# Minibinder variants against a bacterial molybdenum cofactor biosynthesis protein

Target sequence: MDTDLMIRIEYLYLSPGHNFFGHHGADAGGHPVLAVREVECVAGRGLRGDRFFDFKPDYKGQVTFFDGAIYDELCIRFDVHDREPSVFRRNIITRGVDLNALIGVEFEIQGVRFLGCAECSPCHWMNQAFGPGTEAALKGRGGLRAKILKDGILRVDDPSV

Starting binder sequence: MKTVIEEASYMQDGERVDLEVTITMYDNGKLRLKVRATGASNISRRDVIRNAYLVAKEARRRQ

In silico complex, binder last:
């Protein structure tokens, strides 16, 4: 068996909602989502500027990941071309890794170290956000909840590298 | 950019899996692992990924 593992970051999102931070204008789920080019990861605490930053000690959802290839698949399957990956409310949209393989695994992206904790369950609201049958289509692949083990800055990667 | 090749093995359901992990550490902090796994009759991809990251963690510590 041969495999090639290079985790790439396609999108970064922050959800400042409960902090009353920033703009409370119209949003897709009642909470604003900010697309950013970089984010500060703080070990044990979460993503600075995210609603789950300092949520509670040893929280398993300090950061969430979603597979950009699954987003692409859903766009094709449901003929949806006007929605950004932010509709799934995950922080980090990746490519180049099976996220479920990282449950219970320490892994590193751009010098930042994580511990994969559990799968993110898909939710019924995703059927409204993307289309009927989306929740069912995401069963077993809704994303990854993780802890941050080492501080650092994540940046959106250049697609060509 | 540094590239190192590490060899390791582990047991899967009583069968030995042999790994060759080529680890590329880029100046920008990116990490690429090219993994060849042999030995067992039905090698778990998730176990290969887990063990490849363990090998890479140890290899980086030695740098």
């Amino acid at each position: 068996m041969d495999t090639d593992l290079m985790i790439r970051i396609e999108y970064l999102y922050l959800s400042p909602g409960h902090n009353f931070f920033g703009h409370h204008g119209a949003d897709a789920g009642g909470h604003p989502v900010l697309a950013v080019r970089e984010v500060e990861c703080v070990a044990g605490r979460g993503l600075r500027g995210d609603r789950f930053f300092d949520f509670k000690p040893d929280y398993k959802g300090q950061v969430t990941f979603f597979d950009g290839a699954i987003y692409d698949e859903l766009c094709i399957r449901f003929d949806v071309h006007d929605r950004e990956p932010s509709v799934f409310r995950r922080n980090i949209i990746t490519r180049g890794v099976d996220l479920n393989a990282l449950i219970g695994v320490e892994f590193e992206i751009q010098g930042v170290r994580f511990l994969g904790c559990a799968e993110c369950s898909p939710c019924h609201w995703m059927n409204q956000a993307f289309g009927p049958g989306t929740e069912a289509a995401l069963k077993g692949r809704g994303g990854l909840r993780a802890k941050i083990l080492k501080d650092g800055i994540l940046r959106v990667d250049d697609p060509s590298v | 950019m540094k590239t190192v090749i590490e060899e390791a093995s582990y047991m899967q359901d009583g069968e030995r899996v042999d790994l060759e992990v080529t680890i590329t550490m880029y100046d920008n902090g990116k990490l690429r692992l090219k993994v060849r796994a042999t030995g067992a009759s039905n090698i778990s991809r998730r176990d290969v990924i887990r063990n490849a990251y363990l090998v890479a963690k140890e290899a980086r510590r030695r740098q």

All structures and binding effects described here are computed, not measured.

## T to S at position 38, R to D at position 46

Is the variant with these two binder mutations predicted to bind more strongly or more weakly than the starting design, our first baseline?

More weakly. In the baseline, R46 on the binder's helix forms a salt bridge with target D98 and rests against N100 and A101, while binder T38 makes no lasting contact. The variant cannot be placed reliably on the target. Repulsion between the new aspartate and target D98 is a plausible cause, though the paired mutations cannot be separated.

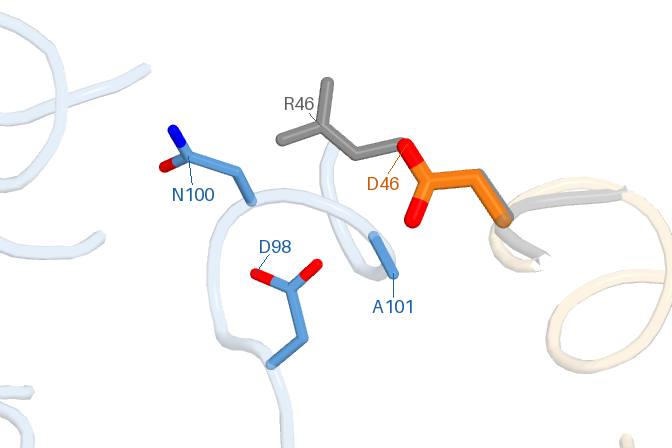
R to D at position 46 is overlaid on the baseline pose, with the old side chain gray, the new one orange, and target D98, N100 and A101 blue. Each close-up shows one of several predicted models, with close polar atoms joined by dashes; the text follows the consensus of the predictions, so the two can differ.

## V to R at position 35

Suppose we can only afford variants that improve binding. Does V to R at position 35 qualify?

It doesn't; predicted binding goes down. V35, in the binder's third strand, meets target T3 through a backbone hydrogen bond and close packing. With arginine, no dependable bound arrangement emerges. A long, charged side chain probably fits this strand pairing less well than compact valine.

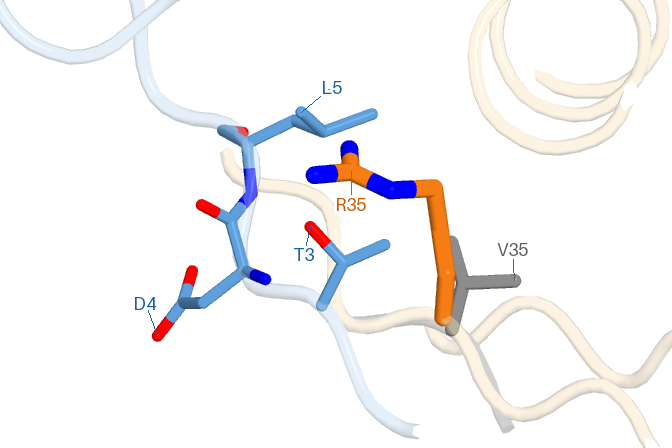
V to R at position 35 is overlaid on the baseline pose beside target T3, D4 and L5.

## R to P at position 32

Is R to P at position 32 a gain or a loss for binding?

A large predicted loss. Binder R32, also in the third strand, forms a salt bridge with target D4 and lies against M6. The variant's placement is uncertain. Proline has neither a positive charge nor a backbone amide hydrogen, so it likely removes the bridge and distorts the strand.

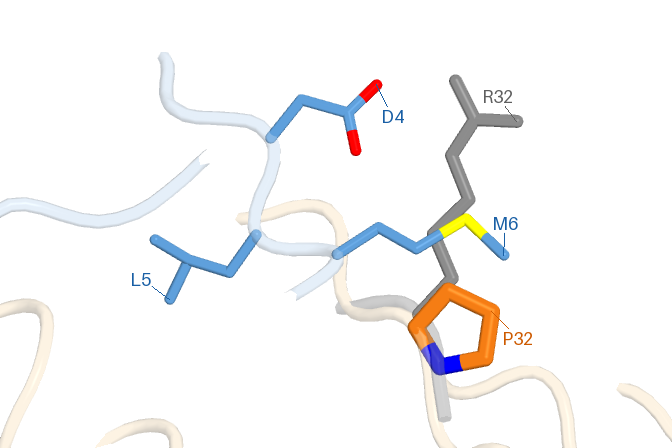
R to P at position 32 is overlaid on the baseline pose beside target D4, L5 and M6.

## Y to W at position 53

Would the binder bind better or worse after Y to W at position 53?

Neither; predicted binding is similar. On the binder's helix, Y53 touches target L102 and F107. Tryptophan keeps these and reaches target I7, V105 and E108, while binder L31 and R46 gain packing against target E108 and D98, respectively. The broader contact brings no clear benefit, so the baseline keeps tyrosine.

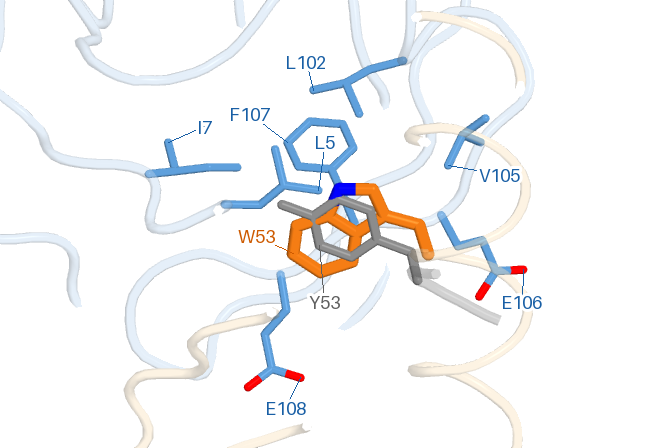
Y to W at position 53 is shown with target L5, I7, L102 and V105 through E108.

## V to D at position 48, R to H at position 60

Do these two mutations leave affinity intact?

No, predicted affinity drops sharply. On the baseline's helix, V48 lies against target M1, and R60 forms a salt bridge with target E108. The variant has no trustworthy bound structure. Aspartate puts charge into a hydrophobic contact, and histidine is shorter than arginine and mostly neutral, so either could contribute.

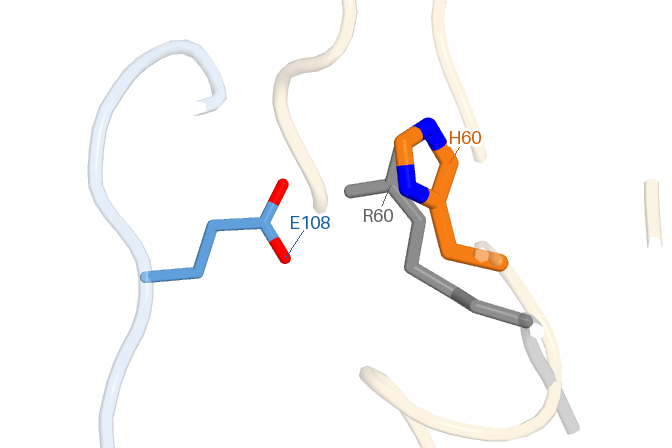
R to H at position 60 is overlaid on the baseline pose beside target E108.

## L to W at position 33, R to W at position 36

Are these two tryptophans expected to enhance or reduce affinity?

They are expected to reduce it greatly. In the binder's third strand, L33 hydrogen-bonds to the backbone of target L5 and nestles against it, while R36 forms a salt bridge with target D2. The variant's contacts cannot be assigned reliably. Crowding along the strand, loss of the charge pair, or both may be responsible.

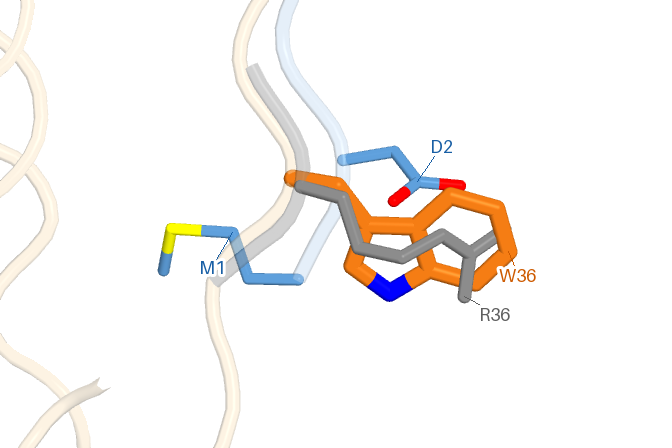
R to W at position 36 is overlaid on the baseline pose beside target M1 and D2.

## K to Y at position 30

Which better describes the variant with K to Y at position 30: a stronger binder than the baseline, or a weaker one?

A far stronger one, by prediction. Binder K30, early in the third strand, touches target M6 and forms a salt bridge with D157. Tyrosine keeps both neighbors, reaches target Q110, and hydrogen-bonds to Q110 and D157. A ring with a polar tip seems to suit this partly hydrophobic, partly polar spot. Y30 joins the baseline.

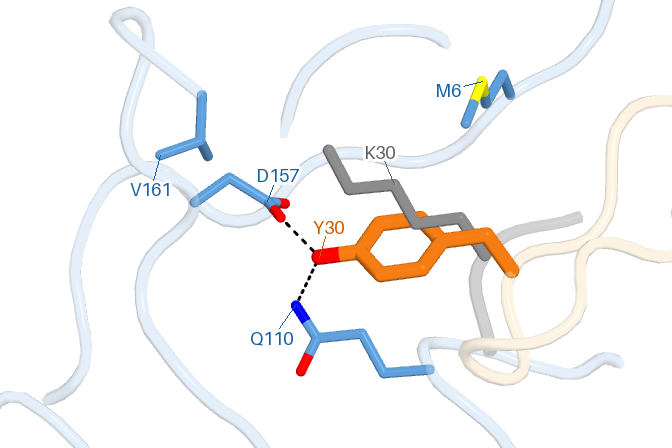
K to Y at position 30 is shown with target M6, Q110, D157 and V161.

## Y to F at position 30

If only improved binding earns a place, does Y to F at position 30 qualify?

It doesn't; predicted binding falls steeply. Phenylalanine still touches target M6, Q110 and D157, but the hydrogen bonds to Q110 and D157 disappear. The two side chains differ only by a hydroxyl, which suggests that this group supplies much of tyrosine's advantage. The baseline keeps Y30.

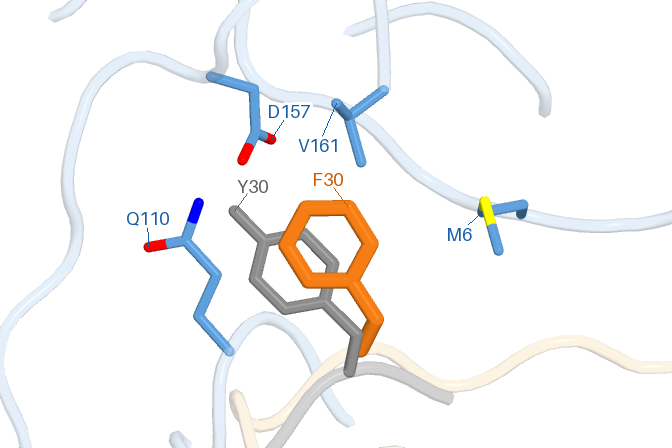
Y to F at position 30 is shown with target M6, Q110, D157 and V161.

## R to H at position 60

On its own, is R to H at position 60 a gain or a loss for binding?

A predicted loss. Binder R60 forms a salt bridge with target E108, whereas histidine holds no persistent contact, so the missing bridge is the likely cause. The larger drop when this mutation accompanies V to D at position 48 suggests that the aspartate also hurts, although the baselines differ.

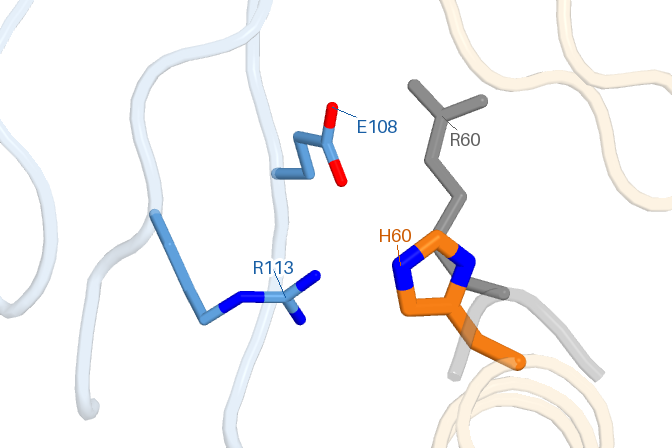
R to H at position 60 is shown with target E108 and R113.

## R to N at position 32, R to M at position 50

Would binding be better or worse after these two arginines are replaced?

Much worse, the prediction says. Binder R32 pairs with target D4 and touches M6. Binder R50, on the helix, hydrogen-bonds to the backbone of target I103 and leans on V105. No convincing complex emerges for the variant. Asparagine lacks the charge and methionine lacks a side-chain hydrogen-bond donor, so either mutation could matter.

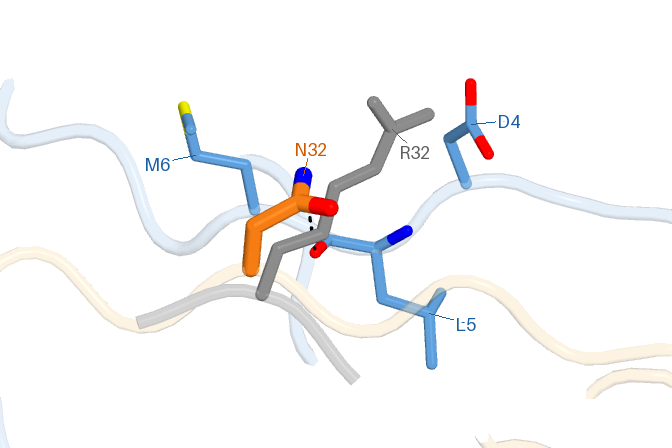
R to N at position 32 is shown with target D4, L5 and M6.

## T to I at position 3, K to N at position 57

Does this pair of mutations leave affinity unchanged?

No, predicted affinity increases. On the binder's helix, K57 forms a salt bridge with target E106; asparagine stays against that residue but hydrogen-bonds to its backbone instead. Binder position 3, in the first strand, makes no sustained target contact before or after. The gain may reflect the new hydrogen bond, isoleucine's preference for strands, or both. Both mutations enter the baseline.

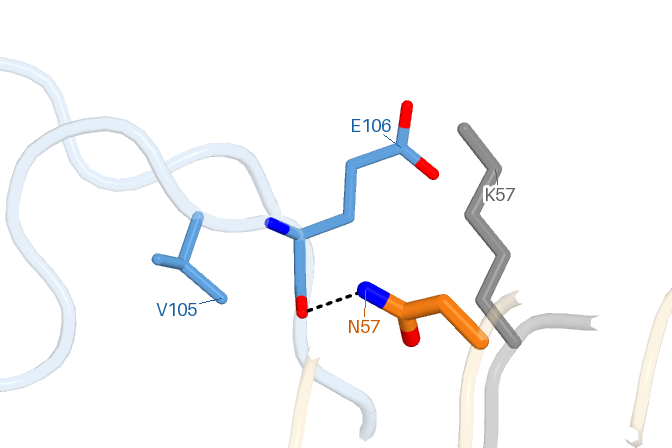
K to N at position 57 is shown with target V105 and E106.

## L to F at position 33, A to L at position 52

Should we expect these larger side chains to enhance or reduce affinity?

They are expected to reduce it. Binder F33 keeps leucine's backbone hydrogen bond and packing with target L5, which helix position 52 only grazes in either form. Elsewhere, binder L31 gains contact with target E108, binder L54 meets target V105, and binder R60 switches its salt bridge from target E108 to E106. The added bulk may shift the helix, but the contacts give no clear explanation.

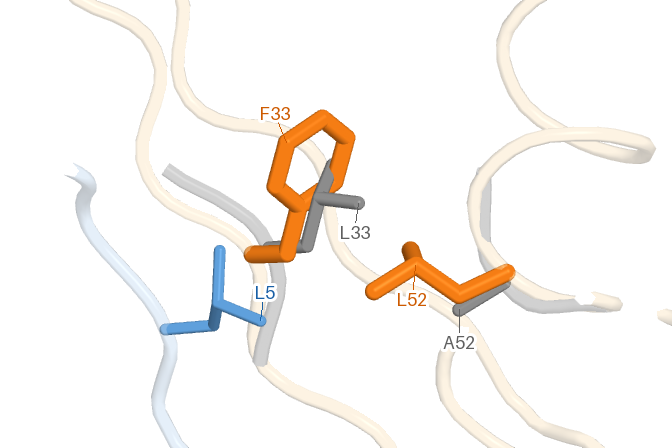
L to F at position 33 and A to L at position 52 are shown with target L5.

## M to W at position 25

Does M to W at position 25 make a stronger binder than the baseline, or a weaker one?

A stronger one, as modelled. M25, in the binder's second strand, has no regular contact with the target, and tryptophan only brushes target E108. So faint a contact does not explain the gain; better packing within the binder is one possibility. W25 is carried forward.

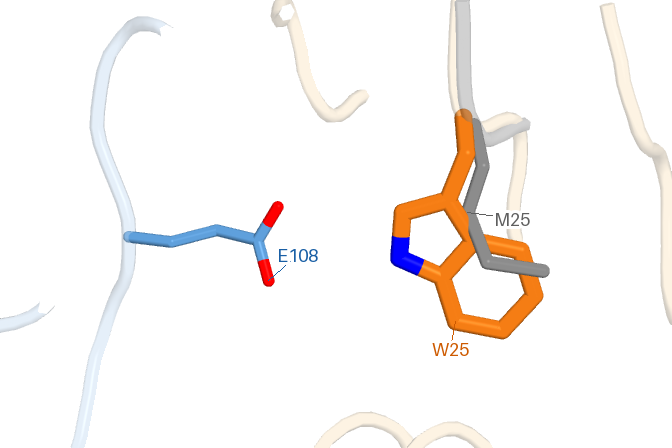
M to W at position 25 is shown with target E108.

## E to Y at position 7

With a budget only for better binders, does E to Y at position 7 make the cut?

It doesn't; predicted binding is about flat. Neither side chain engages the target from this spot in the binder's first strand, which fits the result. The baseline keeps E7.

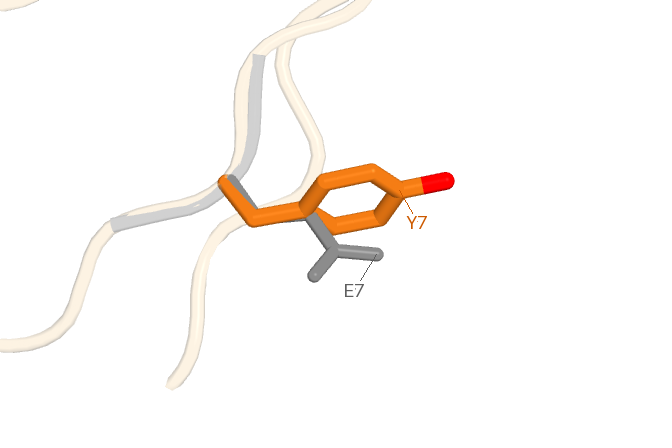
E to Y at position 7 is shown, with no target residue near enough to draw.

## L to V at position 33, R to M at position 46

Would you call this combination a gain or a loss for binding?

A predicted loss. Binder V33 preserves the backbone hydrogen bond and packing with target L5, which binder Y53 now also touches. Binder M46 still lies against target N100 and A101 but loses arginine's salt bridge to D98. That could explain the drop, as with aspartate at this position, though the smaller valine may also contribute.

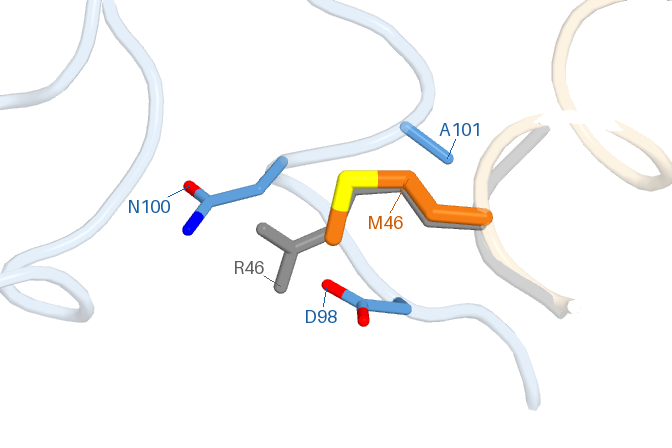
R to M at position 46 is shown with target D98, N100 and A101.

## G to T at position 29, L to K at position 31

Would the binder bind better or worse after these two third-strand mutations?

Far worse, by prediction. Binder G29 shares a backbone hydrogen bond with target G111, while binder L31 only skims target L5, M6 and E108. How the variant would sit is unclear. Threonine may resist a backbone shape that glycine allows, or lysine may disturb hydrophobic packing. Neither mutation is kept.

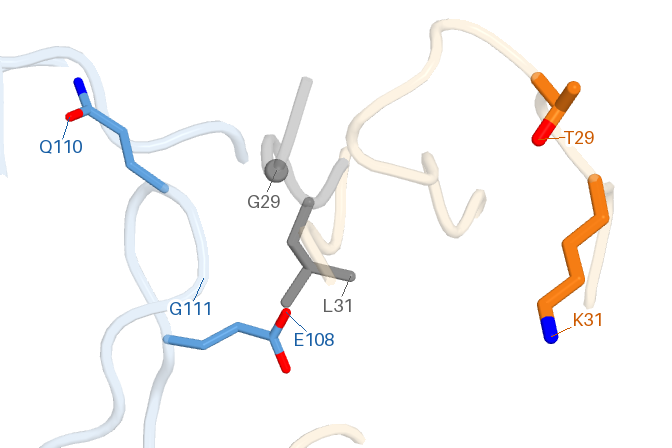
G to T at position 29 and L to K at position 31 are overlaid on the baseline pose beside target E108, Q110 and G111.

## The final design and what the predictions favor

The best design overall combines T to I at position 3, M to W at position 25, K to Y at position 30 and K to N at position 57. It is predicted to bind far better than the start, with a confidently modelled interface.

Final binder sequence: MKIVIEEASYMQDGERVDLEVTITWYDNGYLRLKVRATGASNISRRDVIRNAYLVANEARRRQ

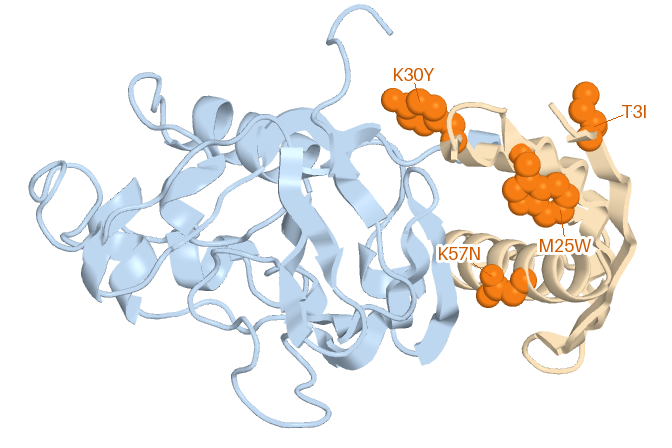
The final complex shows the target in pale blue and the binder in pale orange, with side chains that differ from the start as orange spheres.

The predictions favor a binder strand whose G29, L33, V35 and A37 make backbone hydrogen bonds to target G111, L5, T3 and M1, respectively. The clearest side-chain preference is tyrosine at binder position 30, whose ring meets target M6 and whose hydrogen bond to target D157 persists in the final design.

They also favor arginines at binder positions 32, 46 and 60, facing target D4, D98 and E108, with the cleanest evidence at position 60. Along the binder's helix, V48, I49 and Y53 cover hydrophobic target residues, while R50 and N57 hydrogen-bond to the target's backbone. Binder W25 is favored for unclear reasons, and I3 and N57 are supported only as a pair.

The predictions argue against proline at binder position 32, arginine at 35, phenylalanine at 30 and histidine at 60. Paired mutations also suggest, less firmly, keeping the binder's G29, L31 and L33 and avoiding acidic side chains at positions 46 and 48.